# Side-chain replacements in an antibody Fv against mini-ribonuclease 3

An arginine on one helix of Coprobacillaceae mini-ribonuclease 3 marks this largely helical site, where the light chain (LC) of the starting antibody Fv gathers around it. The heavy chain (HC) covers neighboring helices and a loop. All structures and binding effects here are computed estimates that await experimental testing.

Target sequence: MRPELINAGVLAYLGDSVLEVMVRDYLVKESELVKPNDFQKEAIKYVSASFHARFMHDMISEGFFTETEVGIYKRGRNTKGGKNESLEHMHSTGFEAIIGTLYLQKDYERLKIIFDRYKKYVSDK

Starting Fv: VH: EVQLQQSGAELVRPGALVKLSCKASGFNFKRYAMHWVKQRPEQGLEWIGWIEPGPGFMIYDPRFRGKASITADTSSNTAYLQLSSLTSEDAAVYYCATEDHDIQFIIVYWGQGTTLTVSA VL: DIQMTQSPSSLFASLGGKVTITCKASQDIKNYVAWFQHKPGKGPRLLIHYTSNLQPGIPSRFSGSGSGRDYSFSISNLEPEDIATYYCLQDYAFDTFGGGTKLEIK

Here is the predicted structure of the unmutated complex.
């Protein structure tokens, strides 16, 4: 599958699920949490549009993302961004478009690098 | 209907600091990036950076880090460009510009420009 | 950063003629190229976006083409009001202008 031929909103649709799986896998394997609702509460932090938006801003400013990844982010941010869409949701769609793209490309090494940085970002907040 | 009204020409001394303004109307100021662009005859157009006024997110071209500071006041729909430690290289026309959301966020609307002169 | 190398830096042409300006990007920019006209005392004017899409009100004698890293902009049937400096811009990532091309008409 060639991600460059896929609508960025569809890539974000896929990336949303991929990120959710990565978050849940991390929490089950590596956290000290025990009770199911504690897992749910902790996972909410990682999937919030606010954290996605802040992460994207800070990491773009640090030069963490490649120019190609910034381009993917811009397309995802700009999809379905109707006048009523929250700005944080638009940025979150951009982040998820990167995740979805890398997943379809089977670039699991880059996904791990991004997720490792993201989980540290969320944990430090 | 989109209008960007920039502040008047500035004459400043080397080493000083200046703050240029760009007042926006005709669109939702909080939702769309405001860009700043420098224009010198020999260097052409140079993108300085942008701000998204709502969340206060700003991105700078590396060449302008430490020189430029972009801010916005959402209560007055005004974006600002602050330039510090002025030299003759900063003498230019500065434009604010904003995006048209419907054509994939490309810069479409430009202010009239503010001329900055740095006297020796 | 994505760099845009624009050529030539200046052009002389005759009324009614045709000129072509090129921009080469440092990487594939997926057709996210815009072309601007800039005249003294005014803000730049967007002519073309996404390689070949003319803005409303722009005459069809302006055209753009290209893909990948290589993009072209042409003006046919040159008129006196076309005297200006022209810039490419990549908007695939955060914006980068080309160096500009001054067009003069005899």
């Amino acid at each position: 599958m060639r991600p460059e031929l896929i609508n960025a909103g569809v890539l974000a649709y896929l990336g949303d699920s991929v990120l959710e799986v990565m978050v849940r896998d991390y929490l089950v394997k590596e956290s000290e949490l025990v009770k199911p609702n504690d897992f749910q509460k902790e996972a909410i932090k990682y999937v919030s549009a606010s954290f996605h938006a802040r992460f994207m801003h800070d990491m773009i400013s640090e030069g963490f993302f490649t120019e190609t990844e910034v381009g993917i982010y811009k397309r995802g941010r700009n999809t379905k961004g109707g006048k009523n869409e929250s700005l944080e949701h638009m940025h979150s769609t951009g982040f998820e478009a990167i995740i979805g793209t890398l997943y379809l490309q089977k670039d699991y090494e880059r996904l791990k690098i991004i997720f490792d940085r993201y989980k540290k970002y969320v944990s430090d907040k | 209907e989109v209008q960007l009204q920039q502040s008047g020409a500035e004459l400043v001394r080397p080493g000083a600091l200046v703050k240029l303004s760009c007042k926006a109307s005709g669109f939702n100021f909080k939702r769309y990036a405001m860009h700043w662009v420098k224009q010198r005859p020999e260097q052409g157009l140079e993108w300085i950076g942008w701000i998204e006024p709502g969340p206060g997110f700003m991105i700078y071209d590396p060449r302008f880090r430490g020189k430029a500071s972009i801010t916005a006041d959402t209560s007055s729909n005004t974006a600002y460009l602050q330039l510090s430690s002025l030299t003759s290289e900063d003498a230019a026309v500065y434009y604010c510009a904003t995006e048209d959301h419907d054509i994939q966020f490309i810069i479409v609307y430009w202010g009239q420009g503010t001329t900055l002169t740095v006297s020796a | 950063d994505i760099q845009m190398t624009q050529s030539p830096s200046s052009l002389f042409a005759s009324l009614g003629g045709k000129v072509t300006i090129t921009c080469k990007a440092s990487q594939d920019i997926k057709n996210y190229v815009a072309w601007f006209q800039h005249k003294p005392g005014k803000g730049p004017r967007l002519l073309i976006h996404y390689t070949s899409n003319l803005q409303p009100g722009i005459p069809s004698r302006f055209s753009g083409s290209g893909s990948g890293r290589d993009y072209s902009f042409s003006i046919s049937n040159l008129e006196p009001e076309d005297i200006a400096t022209y810039y490419c811009l990549q908007d695939y990532a955060f914006d980068t202008f080309g160096g500009g091309t001054k067009l003069e008409i005899k």

Numbering is sequential along each chain, rather than by an antibody scheme. Residues marked HC or LC belong to the binder. Each design makes one replacement in the incumbent, the best design so far.

## LC Y32W

LC Y32, in CDR-L1, packs against target R75. Carrying tryptophan here, the binder is predicted to bind far less readily. No reliable pose emerges, so the cause is uncertain, though the wider ring may fit poorly. The starting design remains the incumbent.

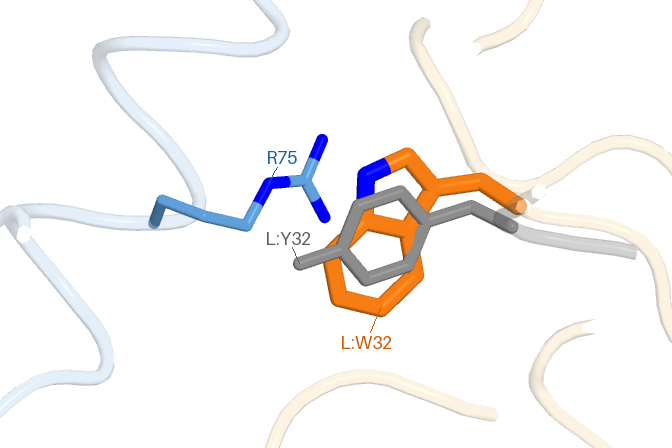
LC Y32W beside target R75, with the variant laid onto the earlier pose, the old side chain gray, the new one orange and target residues blue. Only one of the repeated predictions is pictured each time, with dashes for its possible hydrogen bonds; the discussion ignores those that don't recur across predictions.

## LC Y92I

LC Y92, in CDR-L3, lies against target T68 and G71 and hydrogen-bonds to the T68 backbone, while its own backbone bonds to target R75. With isoleucine, predicted binding suffers badly, and the tyrosine stays.

Isoleucine keeps the R75 bond and touches target E67, but gives up T68 and G71. HC contacts with target G82, E85 and L87 also go, and new salt bridges to target R77 and K80 do not compensate. A short, branched side chain probably cannot replace a flat ring with a hydroxyl.

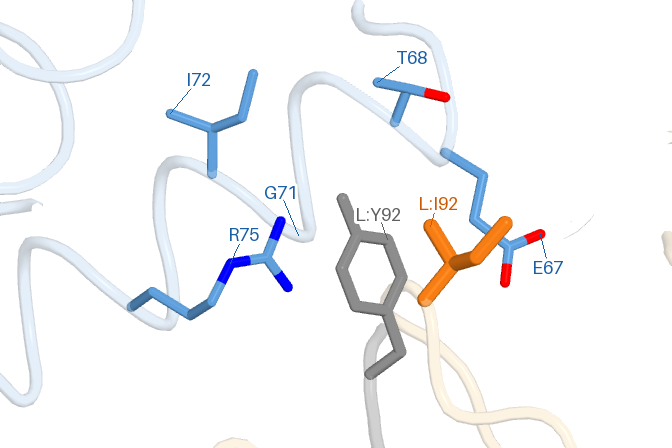
LC Y92I with target E67, T68, G71, I72 and R75.

## LC Y92R

Arginine replaces the same tyrosine over target T68 and G71. After this replacement, the binder is expected to bind much more loosely, and the incumbent stands. The complex cannot be modelled with confidence, but length and hydrogen-bond donors alone seem not to substitute for the ring.

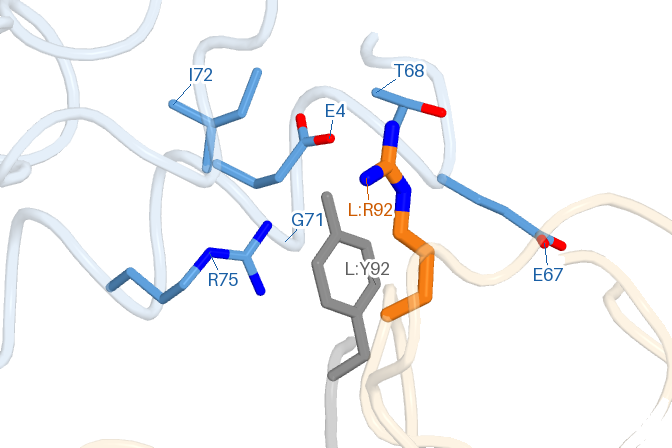
LC Y92R with target E4, E67, T68, G71, I72 and R75.

## HC F105P

HC F105, in CDR-H3, packs against target N78 and M90. With proline, predicted affinity falls sharply, and the replacement is dropped.

The binder shifts, placing proline against target K74, R75 and N78, while CDR-H2 loses its packing on target A53, L87 and H91. Proline restricts the backbone and may reshape the loop.

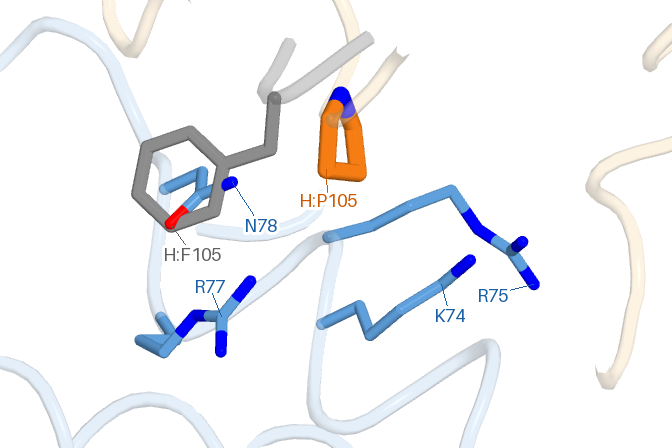
HC F105P with target K74, R75, R77 and N78, the old binder laid onto the new pose.

## HC R31Y

HC R31, in CDR-H1, hydrogen-bonds to the backbone of target loop residues G82 and E85. In terms of predicted binding, tyrosine is a large step backward, so the arginine is kept.

Tyrosine instead rests on target L87 and M90, the pose moves, and HC M58 loses its backbone bond to target H57. Arginine can donate hydrogen bonds to several carbonyls at once, which probably anchors this loop better than hydrophobic packing does.

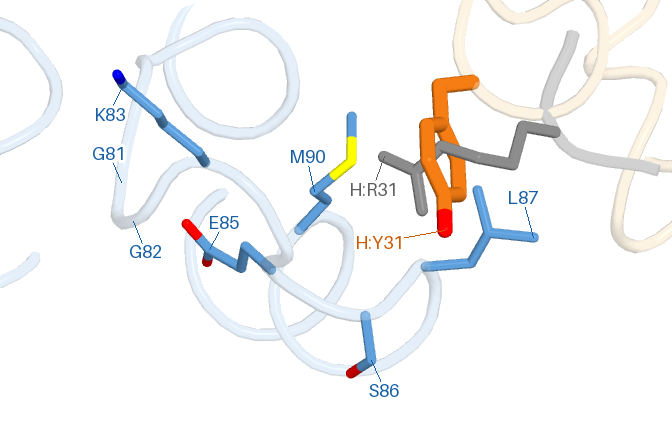
HC R31Y with target G81, G82, K83, E85, S86, L87 and M90.

## HC F57H

HC F57, in CDR-H2, sits among target A53, R54, H57 and H91. For the histidine variant, computed affinity falls steeply, leaving the incumbent unchanged. No dependable pose results. The smaller, more polar ring plausibly fills this space less well.

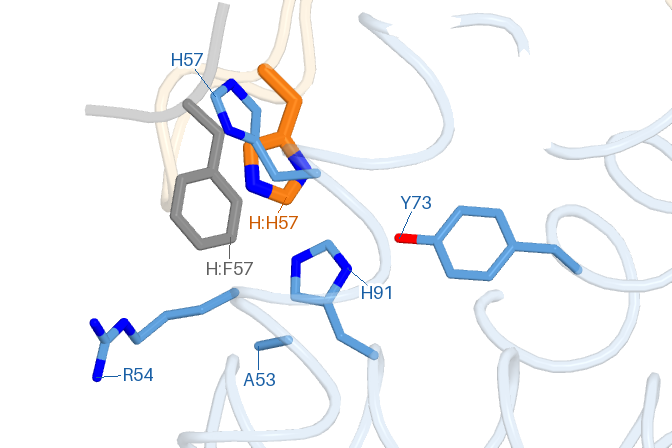
HC F57H with target A53, R54, H57, Y73 and H91.

## LC D91S

LC D91, in CDR-L3, hydrogen-bonds through its backbone to target K74 and R75. Given serine, the binder is expected to bind far less readily, and the aspartate stays. The model finds no convincing pose. Serine could make the same backbone bonds, so the contacts do not explain the loss.

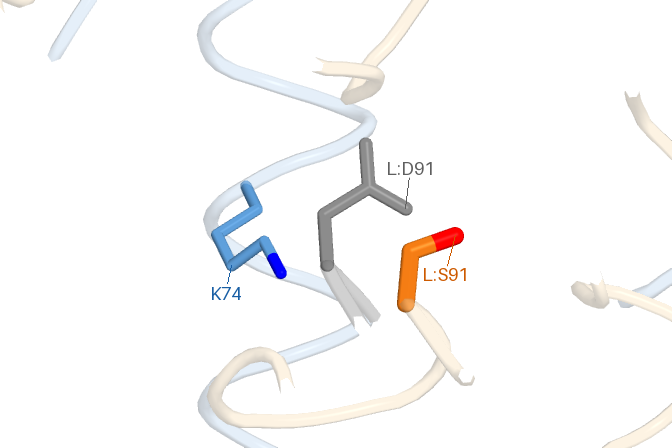
LC D91S with target K74.

## LC Q27R

LC Q27, in CDR-L1, hydrogen-bonds to target T68. With arginine, modelled binding suffers heavily, and the starting design again stands. The pose is too uncertain to interpret, although a longer, charged side chain may miss the geometry of that bond.

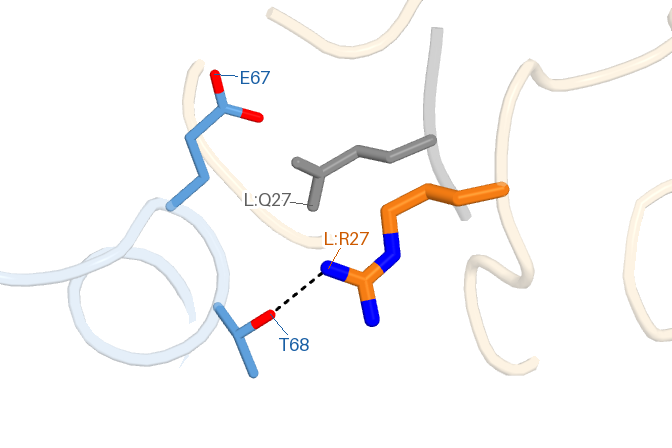
LC Q27R with target E67 and T68.

## HC F105R

Arginine replaces the CDR-H3 phenylalanine that lies against target N78 and M90. After this replacement, the binder is predicted to bind more tightly, and the design becomes the incumbent.

Arginine keeps the N78 packing without M90, and HC I103 gains contact with target T79. The ring therefore appears dispensable. A flexible, polar side chain may let CDR-H3 settle against this polar stretch in a way that proline does not.

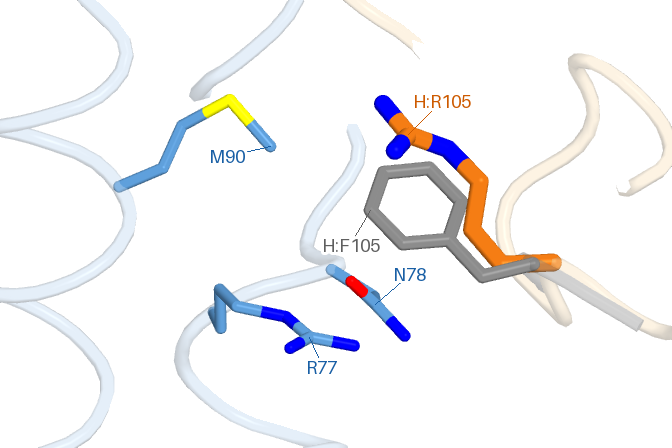
HC F105R with target R77, N78 and M90.

## HC P55L

HC P55, in CDR-H2, touches target L87. With leucine added here alongside HC F105R, predicted affinity rises, and this design takes over as the incumbent.

Leucine reaches both target L87 and E88, while HC R31 gains packing on L87 and HC E52 on target H91. The longer aliphatic side chain probably covers this hydrophobic spot more fully, and removing proline may also relax the loop.

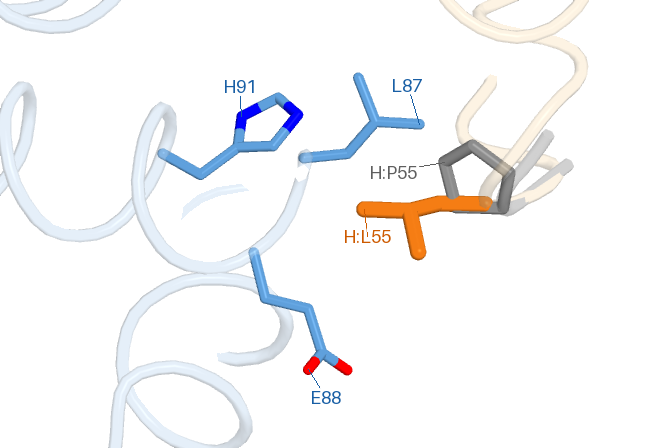
HC P55L with target L87, E88 and H91.

## HC I103Y

HC I103, in CDR-H3, packs against target N78 and T79 in the incumbent. In terms of predicted binding, tyrosine is neither a gain nor a loss, and it is not adopted. The ring moves to target K80, apparently trading one loop contact for another of similar worth.

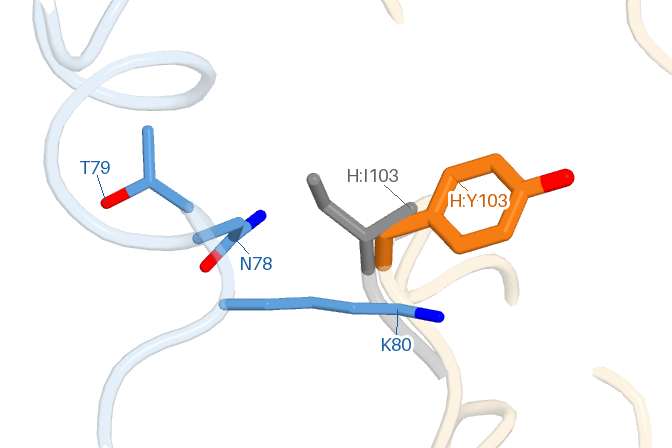
HC I103Y with target N78, T79 and K80.

## LC Y32R

Arginine replaces the CDR-L1 tyrosine that rests on target R75. For this variant, computed affinity stays about level, so the incumbent is retained.

Arginine still packs against R75 despite the like charge, and HC Q104 gains a backbone bond to target N78. Guanidinium groups can stack, which may offset the repulsion. Tryptophan was tried before the HC replacements, so the two results are not directly comparable.

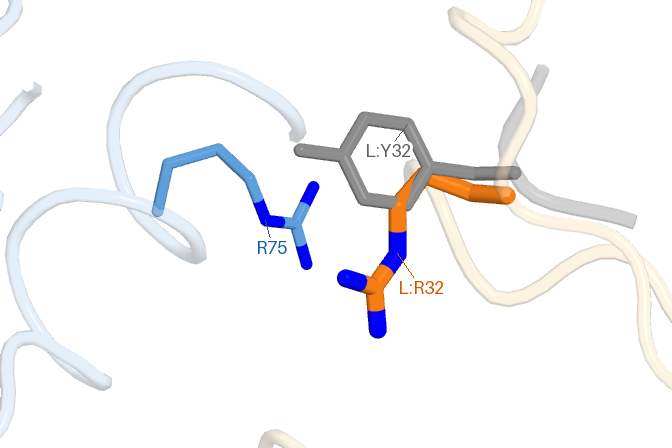
LC Y32R with target R75.

## LC Y92Q

Glutamine replaces the CDR-L3 tyrosine covering target T68 and G71. The resulting binder is predicted to bind less readily than the incumbent and is set aside.

Glutamine keeps the backbone bond to target R75 and adds a side-chain bond to it, but leaves T68 and G71. LC Q27 also loses target T68, and LC A93 loses target V70. Together with isoleucine and arginine, this suggests that tyrosine seats the LC on this helix, where glycine leaves room for a ring.

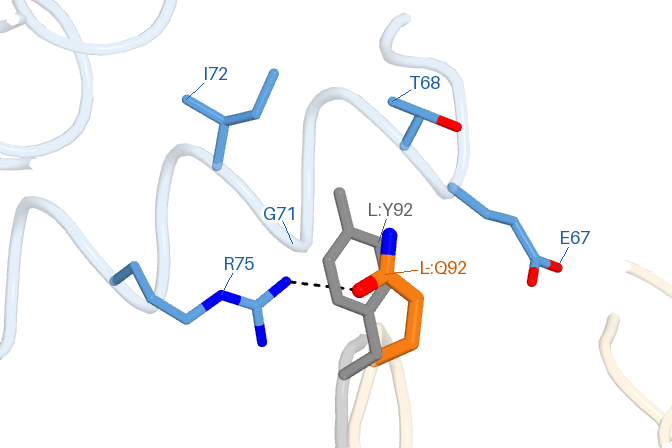
LC Y92Q with target E67, T68, G71, I72 and R75.

## LC D91S with HC F105R and P55L

Serine again replaces the aspartate whose backbone bonds to target K74 and R75, now in the current incumbent. Predicted binding is essentially unaffected, and the replacement is not carried forward.

Both backbone bonds persist, so the carboxylate seems unnecessary here. The improved HC interface may absorb a change that the starting design could not.

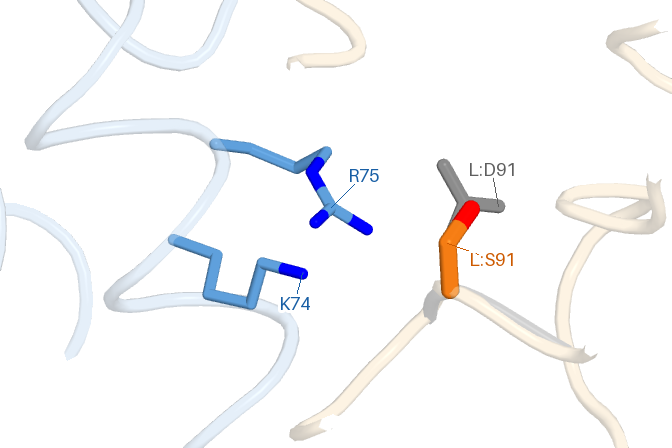
LC D91S with target K74 and R75.

## HC I59T

HC I59, in CDR-H2, packs against target I60. After replacement by threonine, the binder is expected to bind about as before, and the incumbent holds. Threonine only grazes I60, which suggests that this hydrophobic contact contributes little.

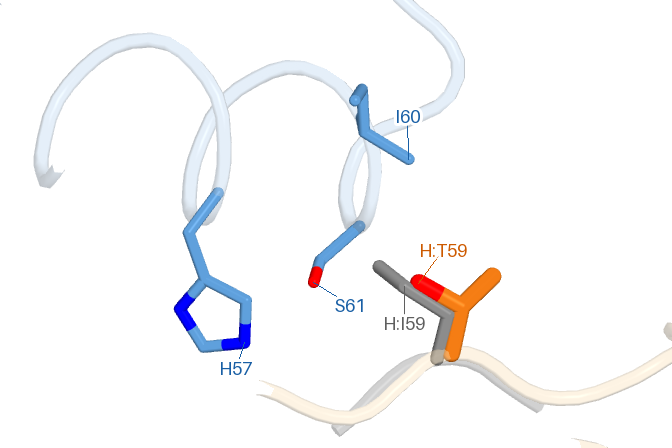
HC I59T with target H57, I60 and S61.

## The resulting design

The best design carries HC F105R and HC P55L. It is predicted to bind far better than the starting Fv, with a confidently modelled interface.

Final Fv: VH: EVQLQQSGAELVRPGALVKLSCKASGFNFKRYAMHWVKQRPEQGLEWIGWIEPGLGFMIYDPRFRGKASITADTSSNTAYLQLSSLTSEDAAVYYCATEDHDIQRIIVYWGQGTTLTVSA VL: DIQMTQSPSSLFASLGGKVTITCKASQDIKNYVAWFQHKPGKGPRLLIHYTSNLQPGIPSRFSGSGSGRDYSFSISNLEPEDIATYYCLQDYAFDTFGGGTKLEIK

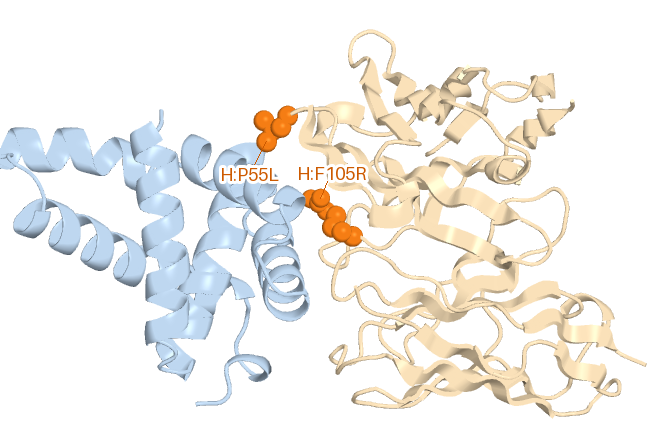
The whole final complex, with the target pale blue, the binder pale orange and side chains that differ from the start as orange spheres.

## What the target wants from a binder

On the LC side, the predictions favor tyrosine at 92 over target T68 and G71, glutamine at 27 bonding to T68, and a CDR-L3 backbone placed to bond with target K74 and R75. On the HC side, they favor arginine at 31 for the target loop backbone, phenylalanine at 57 among the helical side chains, leucine at 55 against target L87 and E88, and arginine at 105 beside target N78.

In the improved design, LC Y32R, LC D91S, HC I103Y and HC I59T are each tolerated without predicted gain, although LC D91S is costly in the starting one. The predictions argue against isoleucine, arginine or glutamine at LC 92. On the evidence of the starting design, they also disfavor tryptophan at LC 32, arginine at LC 27, tyrosine at HC 31, histidine at HC 57 and proline at HC 105.